# Reading a minibinder's interface with LolB

A loop tryptophan, with methionine, leucine and valine side chains close by, marks this site on LolB, an outer-membrane lipoprotein from Tolumonas auensis. A 73-residue minibinder lays its third helix across that hydrophobic patch. All structures and binding effects here are computed predictions, and none was measured.

Target sequence: CSSRQQQPDNTNWRQQREKLESVTHWTISGKLAIITPEKKGSVRIRWQQNGDDYHLNLTSLLGTRVMEMRKTGEQIVIIDDKGQEYRGTDAEYLVYRLTGWQMPVYKLPMWIKGLPGDTDYQINPNGQVTQIKTAQWQMQYQTYQPVDGWMMPENITFKGQQTELRLVINEWKLAK

Starting binder: MTFDQIIKRAAKRKKYPKPLREKMRDYLRRRKAGEPATDEEIDSPSFGLRFWDYIFPGDDGEEDDFDLDDFLQ

Modelled complex:
């Protein structure tokens, strides 16, 4: 497609981007819907990001552990509902091997904050990303919420080839 | 029901992603050929099965009662 334009820019977006790039330690709590042509379901999610390290927890709506994943340095540990550990050094491969789910794990920390990286994106007049588009995923940032003087994503739709995800972030905690 | 019987049934259900179903079928093929299963070959299909069962808890033929509008409230 020859429709590629110069990347969107305005003063509000430059300020937002710089603020978001400076936030390297954060936690979200919320819920995630998973929608396929065959089945629909949801889980609760808590994601703690500490620089390049992270700790992700997925739990059922009744509080049962579904999956835990931790990255410490180059080591990835996934922990199942029974507490058994599965170790590796490639998060996307490990998730794919265990679940069959191809997730862009390396991109998620930026996308959750509303940072597009080097992908195609759109912004609104307030300088907030509204859409990110890649070959495999299209994200729509439905709403934003104020958090400690920042505007952080609240409701994000991720549309893949046969899977739709809806992330609703109930709470952001930004490291002080 | 044995683990192999569980995996055989699961490999036919579209609630599990295609790559996981393929891994289940590969496991069953090796078992039929008389090859012993390693811990990793058991753990991966077992984890994947339970992971998706927690996310999609309904049985085949049951309609999902998920309502996106309720989810968003």
């Amino acid at each position: 497609c020859s429709s590629r334009q110069q990347q969107p820019d305005n003063t509000n977006w430059r300020q937002q981007r710089e603020k978001l790039e400076s936030v390297t330690h954060w936690t979200i709590s919320g819920k995630l819907a998973i929608i396929t042509p065959e089945k629909k379901g949801s889980v609760r999610i808590r994601w703690q990001q500490n620089g390049d390290d992270y700790h992700l927890n997925l739990t059922s709506l009744l509080g049962t552990r579904v999956m835990e994943m931790r990255k410490t340095g180059e080591q990835i540990v996934i922990i199942d509902d029974k507490g058994q550990e599965y170790r590796g050094t490639d998060a996307e491969y490990l998730v794919y091997r265990l679940t069959g789910w191809q997730m862009p794990v390396y991109k998620l920390p930026m996308w959750i904050k509303g940072l597009p990286g080097d992908t195609d994106y759109q912004i609104n007049p307030n300088g907030q990303v509204t859409q990110i588009k890649t070959a495999q995923w299209q994200m729509q940032y439905q709403t934003y919420q104020p958090v400690d003087g920042w505007m952080m994503p609240e409701n994000i739709t991720f549309k893949g080839q046969q899977t739709e995800l809806r992330l609703v972030i109930n709470e952001w905690k930004l490291a002080k | 029901m044995t683990f192999d019987q569980i995996i055989k049934r699961a490999a036919k259900r579209k609630k599990y992603p295609k790559p996981l179903r393929e891994k289940m079928r590969d496991y069953l093929r090796r078992r039929k050929a008389g090859e012993p299963a390693t811990d990793e070959e058991i753990d991966s299909p077992s984890f994947g099965l339970r992971f998706w069962d927690y996310i999609f808890p309904g049985d085949d033929g049951e309609e999902d009662d998920f309502d996106l509008d309720d989810f968003l409230q």

Initially, binder Phe51 and Trp52 meet that tryptophan, LolB Trp101, while binder Arg50 pairs with LolB Asp80 and Asp81. Each design is made from and compared with the baseline, the best binder up to that point. Residues belong to the binder unless assigned to LolB or the target.

## Design 1

The combination p.Lys14His/p.Lys15Trp/p.Pro19Tyr/p.Leu72Trp is predicted to diminish binding sharply. His14 and Tyr19 add hydrogen bonds to LolB Glu38 and Tyr96, and Trp72 in helix 4 extends from target Arg166 to Asn155 and Val168. However, Trp15 only grazes the surface, and Leu20, Asp43 and Ser44 lose contacts. The added bulk may disturb the binder's seating.

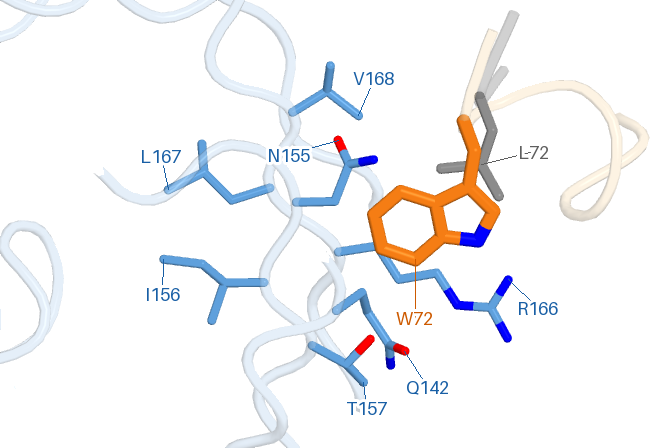
The p.Leu72Trp site near LolB Asn155, Arg166 and Val168, with the old side chain gray, the new one orange and target residues blue. In every panel, a dashed line is a polar contact in that particular model; the text follows the consensus of the predictions, so the two can differ.

## Design 2

The pair p.Pro19Tyr/p.Phe47Ile gives a predicted gain and becomes the baseline. In helix 2, Tyr19 keeps proline's contacts with LolB Tyr96 and Gly100 and adds packing and a hydrogen bond to target Arg97. In helix 3, the smaller Ile47 retains LolB Tyr86 and Leu98 but gives up Met67, Ile78 and Asp80. This comparison alone cannot divide the credit.

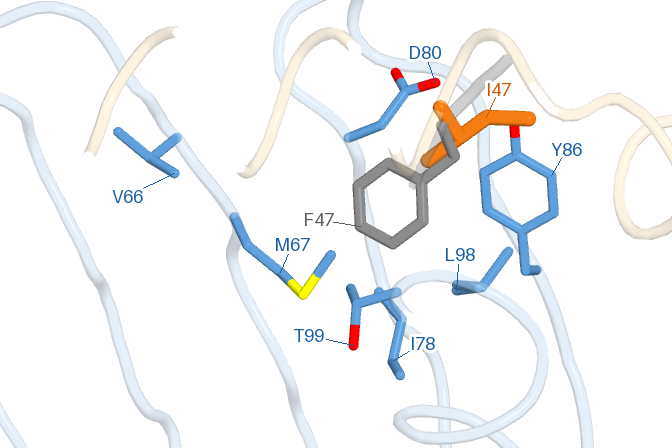
The p.Phe47Ile site beside LolB Met67, Tyr86 and Leu98.

## Design 3

With p.Tyr54Ile/p.Asp60Trp/p.Glu63Tyr/p.Phe66Asp, the predicted loss is large. No reliable pose emerges, so only the old contacts offer clues. Isoleucine cannot reproduce Tyr54's hydrogen bond to LolB Asp81, and aspartate puts a charge where Phe66 lay against target Ala33, Lys40 and Gly41.

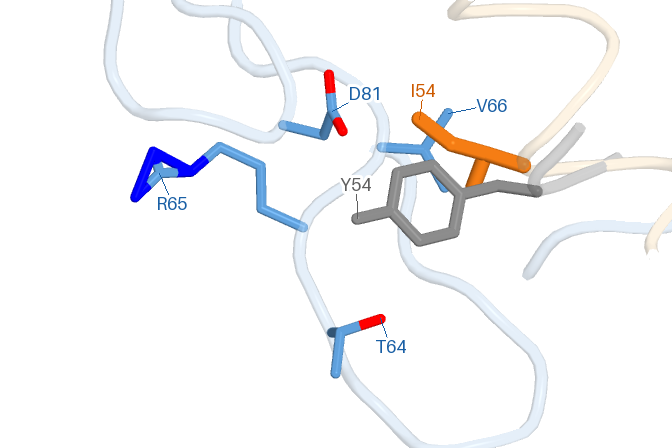
The p.Tyr54Ile site with LolB Val66 and Asp81.

## Design 4

On its own, p.Tyr54Lys is predicted to be harmless, and the baseline stays. Lysine still lies against LolB Val66 and Asp81, though the hydrogen bond disappears. Its long aliphatic stem and positive tip plausibly suit this mixed hydrophobic and acidic edge.

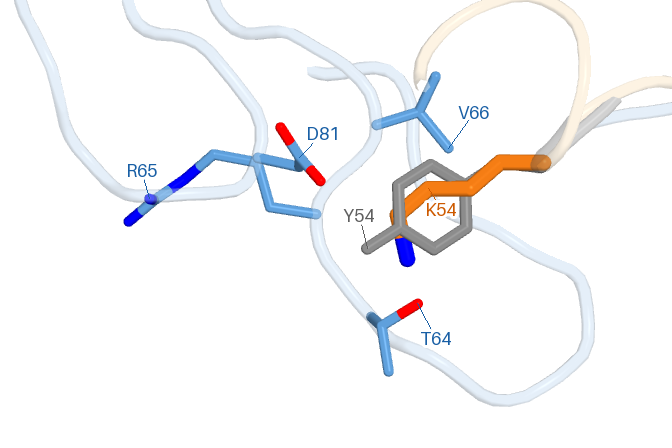
The p.Tyr54Lys site alongside LolB Thr64, Val66 and Asp81.

## Design 5

Reverting with p.Tyr19Pro is predicted to diminish binding. Proline touches only LolB Tyr96, and the hydrogen bonds from Tyr19 and Lys23 to target Arg97 both vanish. In this Ile47 background, tyrosine appears to help hold helix 2 in place, and it is retained.

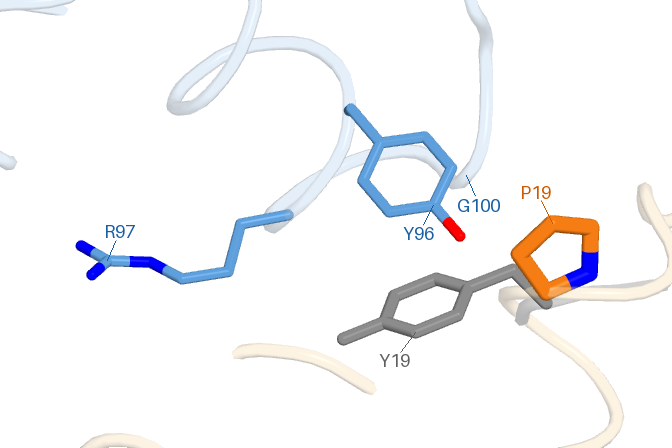
The p.Tyr19Pro site facing LolB Tyr96, Arg97 and Gly100.

## Design 6

The other reversion, p.Ile47Phe, is predicted to be very harmful. The ring regains LolB Met67 and Asp80, but Tyr19 stops packing against target Arg97 and Pro17 leaves target Gly100. Together with design 5, this suggests that positions 19 and 47 are coupled, with the larger side chain here changing how helix 2 settles.

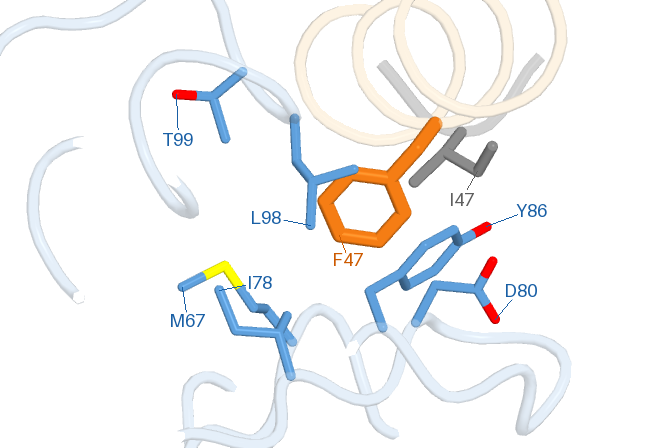
The p.Ile47Phe site among LolB Met67, Asp80, Tyr86 and Leu98.

## Design 7

A binder carrying p.Tyr19Trp/p.Phe66Trp is predicted to bind far more weakly. Trp19 trades LolB Tyr96 and Arg97 for Trp101 and Thr163, while the loop residue Trp66 stays by target Lys40 and Gly41. Lys23 also loses its bond to the LolB Arg97 backbone. The indole at 19 may pull helix 2 out of position, though neither mutation is isolated.

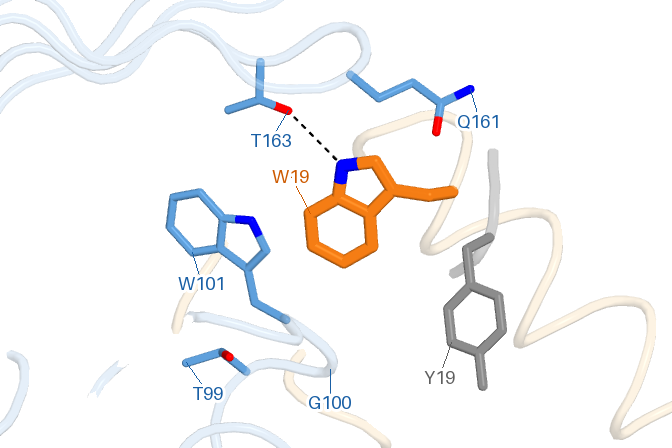
The p.Tyr19Trp site near LolB Trp101 and Thr163, with the old binder overlaid on the new pose.

## Design 8

Together, p.Tyr19Pro/p.Asp43Arg/p.Tyr54His/p.Glu63Asp leave predicted binding about level and are not kept. Arg43 replaces a salt bridge to LolB Arg97 with a like charge, and Pro19 covers less surface. His54 preserves the hydrogen bond to target Asp81, while Asp63 makes no lasting contact. New contacts, from Glu41 to LolB Gln84 and from Leu20 to LolB Thr99, may compensate.

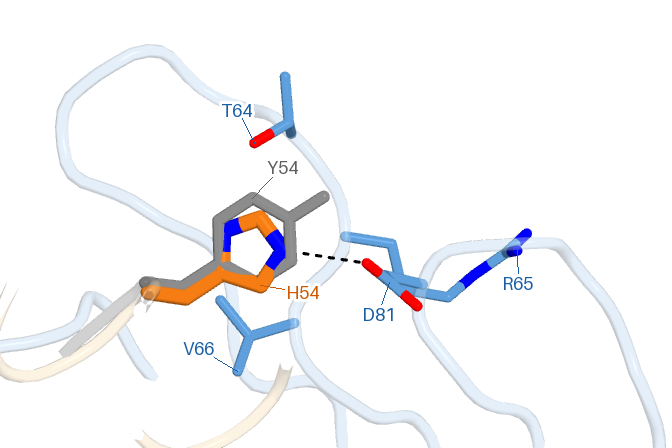
The p.Tyr54His site next to LolB Val66 and Asp81.

## Design 9

The set p.Lys8Tyr/p.Lys23Met/p.Pro45His/p.Ile47Phe is predicted to boost binding and becomes the baseline. Phe47 recovers LolB Met67 and Asp80, and Asp43 exchanges its salt bridge for a backbone hydrogen bond with target Tyr86. Met23 loses lysine's bond to LolB Arg97, and neither Tyr8 nor His45 steadily touches the target.

Phe47 alone was a large predicted loss, so its companions evidently matter. Removing a proline from helix 3 might change how that helix sits, but the contacts do not establish this.

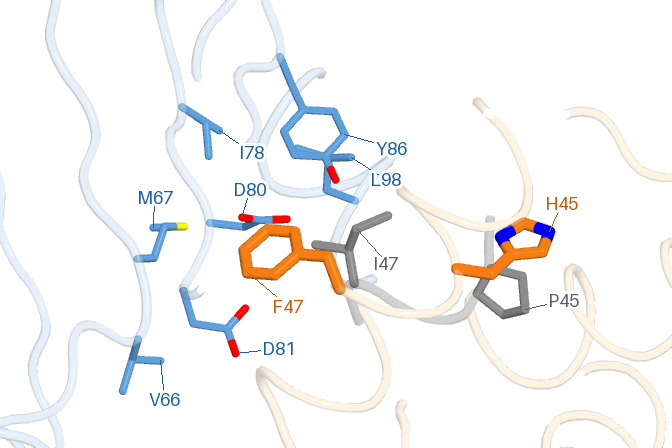
The p.Ile47Phe/p.Pro45His sites with LolB Met67, Asp80, Tyr86 and Leu98.

## Design 10

A large predicted loss follows p.Gly48Lys/p.Glu62Arg. Both positions previously just brushed the target, and they now hydrogen-bond to the backbone of LolB Arg97 and Glu38, respectively. Yet Pro17, Tyr19 and Asp43 lose existing contacts. Glycine probably lets helix 3 approach target Leu98 closely, where a long side chain could act as a wedge.

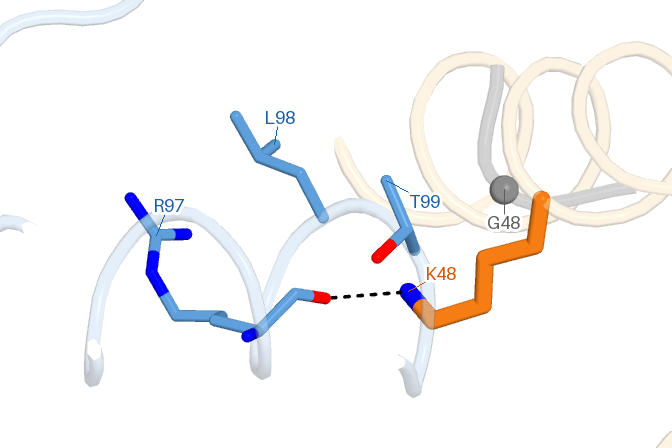
The p.Gly48Lys site opposite LolB Arg97, Leu98 and Thr99.

## Design 11

The mutations p.Ile55Val/p.Glu62Asp are predicted to be harmless, without displacing the baseline. Valine keeps isoleucine's packing against the LolB strand residues Ile34 and Gly41, so a smaller branched side chain seems sufficient. Asp62 gives up only a glancing contact with target Glu38.

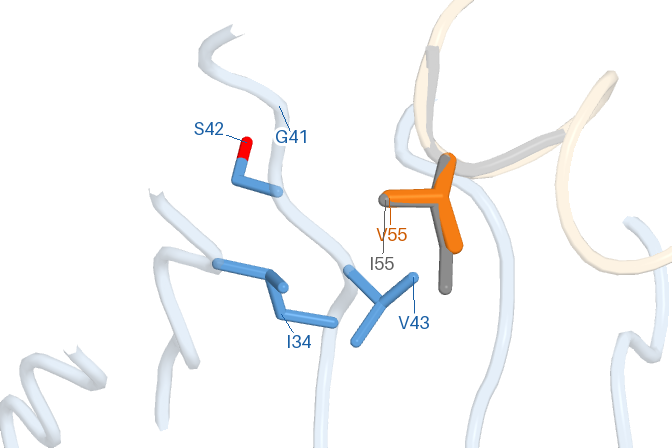
The p.Ile55Val site by LolB Ile34, Gly41 and Val43.

## Design 12

With p.Tyr54Phe/p.Glu62Asp, the binder is predicted to bind more weakly. Phenylalanine preserves the packing against LolB Thr64, Val66 and Asp81 but cannot hydrogen-bond to the carboxylate. Since Asp62 was tolerated in design 11, the missing hydroxyl is the likelier cause. Lysine managed without that bond in design 4, perhaps because its charge complements target Asp81 instead.

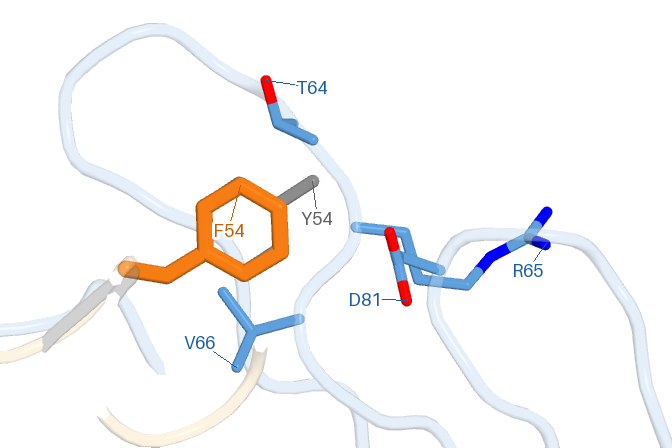
The p.Tyr54Phe site against LolB Thr64, Val66 and Asp81.

## Design 13

Combining p.Tyr19Thr/p.Phe47His/p.Arg50Ser/p.Phe56Tyr is predicted to be severely harmful. The binder can no longer be placed with confidence. Serine cannot maintain Arg50's salt bridges to LolB Asp80 and Asp81, and histidine brings polarity to where Phe47 met target Met67 and Leu98. Both are plausible costs, but the other mutations may contribute.

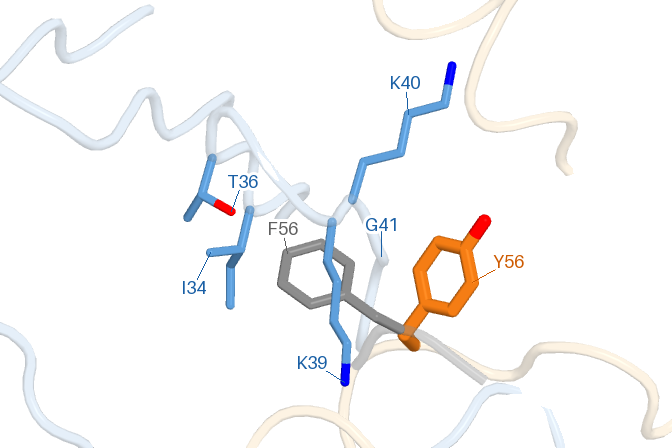
The p.Phe56Tyr site near LolB Lys39, Lys40 and Gly41.

## Design 14

For p.Lys15Glu/p.Ser44Leu/p.Tyr54Leu/p.Phe56Gln, the result is a predicted loss. The binder shifts, and position 56 leaves LolB Lys39, Lys40 and Gly41 for Ser42 and Leu61. Leu54 lacks the hydrogen bond to target Asp81, and Glu15 hardly reaches target Lys39. Leu44 gains packing against LolB Arg97 and Leu98, apparently too little to compensate.

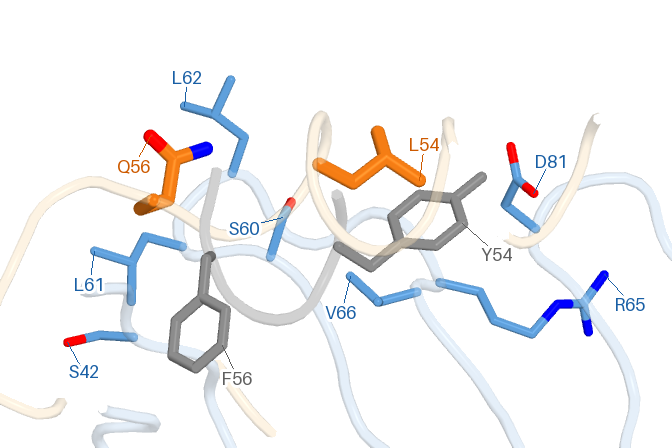
The p.Phe56Gln/p.Tyr54Leu sites near LolB Ser42, Leu61, Val66 and Asp81, with the old binder overlaid on the new pose.

## Design 15

Applied to the current baseline, p.Tyr19Pro is predicted to be helpful and is carried forward. Proline keeps LolB Tyr96 and Gly100 while releasing Arg97. Met23 now settles against target Tyr96 and Arg97, and Phe51 reaches target Leu58. The same mutation was a predicted loss in design 5. With Met23 and Phe47 present, the compact ring may allow a closer fit.

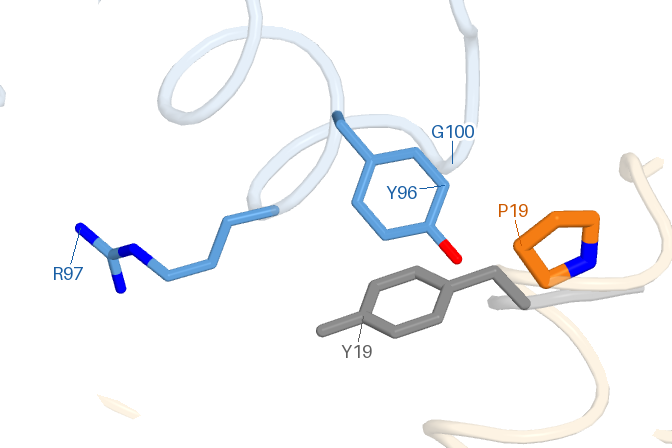
The p.Tyr19Pro site beside LolB Tyr96, Arg97 and Gly100.

## Design 16

Introducing p.Phe47His/p.Phe51Val/p.Phe56Trp/p.Asp60Glu is predicted to diminish binding greatly. The model offers no dependable pose. Phe51 had spanned LolB Leu58, Val66, Met67, Thr99 and Trp101, a reach valine is unlikely to match. Shrinking it while making position 47 polar probably undermines the hydrophobic center, although the loop mutations cannot be excluded.

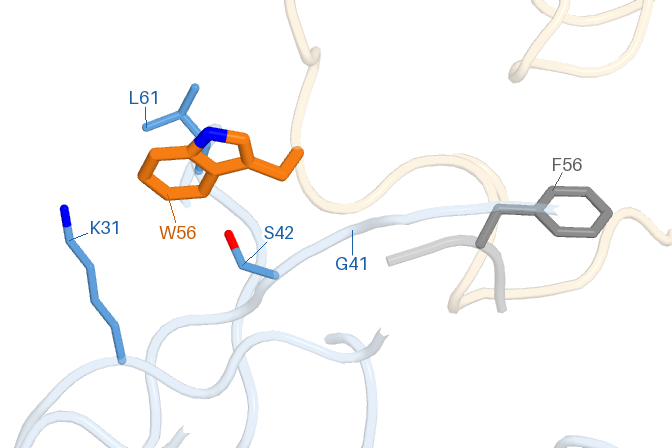
The p.Phe56Trp site near LolB Lys31, Ser42 and Leu61, with the old binder overlaid on the new pose.

## Design 17

The single mutation p.Arg9Ile is predicted to be neutral and is not adopted. Neither side chain at this helix 1 position makes a persistent target contact. Tyr54 and Ile55 lose touch with LolB Thr64 and Val43, respectively, at no apparent cost.

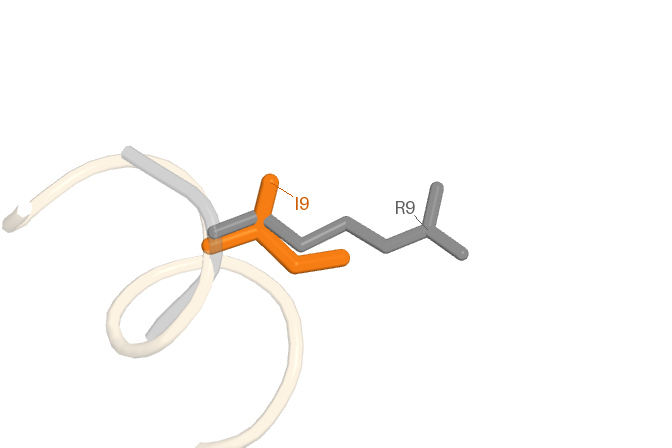
The p.Arg9Ile site, with no target residue near enough to draw.

## Design 18

After p.Pro19Phe, predicted binding is essentially unchanged, so proline stays. The phenyl ring leaves LolB Tyr96, keeps Gly100 and reaches Trp101, Gln162 and Thr163. Arg21 gains a salt bridge to target Glu38, while Leu20 and Met23 release target Thr99 and Arg97. It looks like an even exchange.

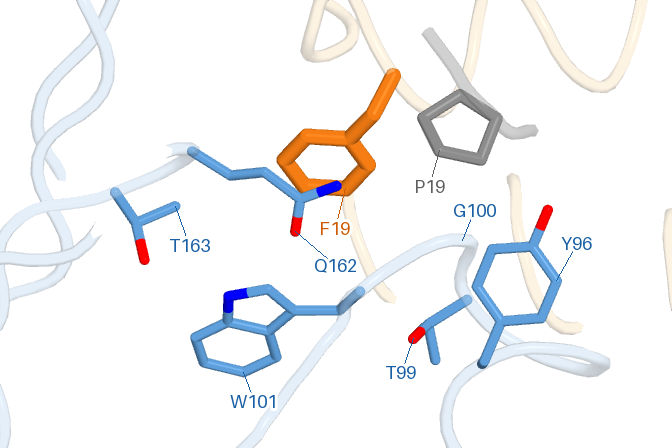
The p.Pro19Phe site among LolB Tyr96, Gly100, Trp101 and Thr163.

## Design 19

The variant p.Met23Ile/p.Asp53Asn/p.Tyr54His/p.Phe66Tyr is predicted to bind more weakly. Branched Ile23 only skims LolB Tyr96 and Arg97, where methionine had packed. His54 keeps the bond to target Asp81 but loses target Thr64, and positions 53 and 66 make no stable contact before or after. Shorter reach at 23 is one plausible cause.

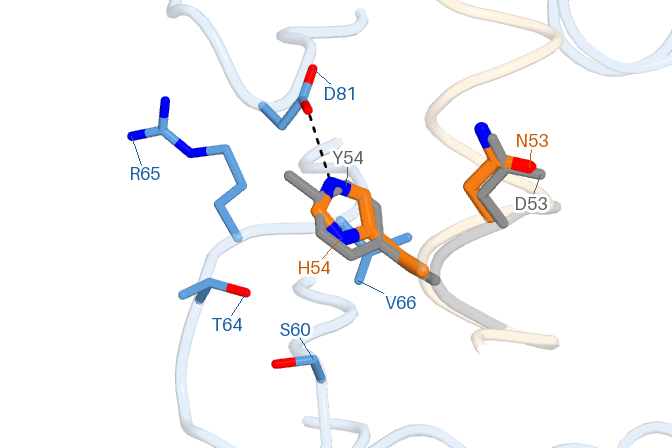
The p.Tyr54His/p.Asp53Asn sites with LolB Thr64, Val66 and Asp81.

## What LolB asks of a binder

Design 15 is the best overall, with a large predicted gain over the start and a confidently modelled interface.

Final binder: MTFDQIIYRAAKRKKYPKPLREMMRDYLRRRKAGEPATDEEIDSHSFGLRFWDYIFPGDDGEEDDFDLDDFLQ

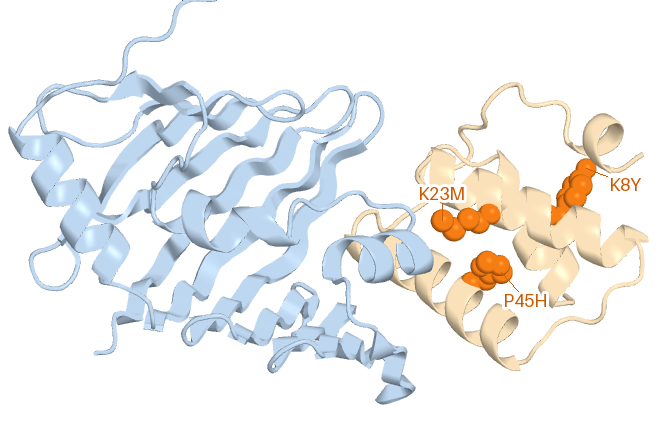
The whole final complex, with LolB pale blue, the binder pale orange and side chains that differ from the start as orange spheres.

Positions 19 and 47 have returned to their original residues, leaving p.Lys8Tyr/p.Lys23Met/p.Pro45His as the net change. Only Met23 steadily contacts LolB, but these mutations arrived together and their shares remain unresolved.

The predictions favor an interface carried by helix 3. It presents large hydrophobic rings at 47 and 51 around LolB Met67, and Trp52 against target Trp101 with a hydrogen bond to the target Thr99 backbone. Arg50 supplies positive charge for LolB Asp80 and Asp81. Support for positions 50 to 52 comes mainly from contacts, since none was changed alone. Position 54 seems to need packing plus a hydrogen-bond donor or positive tip, 55 accepts isoleucine or valine, and Phe56 covers LolB Lys39 to Gly41.

On helix 2, the predictions favor a long, flexible hydrophobic residue at 23 near LolB Tyr96 and Arg97, with proline or phenylalanine at 19 in the final background. They disfavor combinations that crowd Gly48, make 47 polar, shrink 51, remove Arg50's charge or leave a purely nonpolar side chain at 54. Preferences at 19 and 47 reverse with the surrounding sequence, so those positions are best judged together.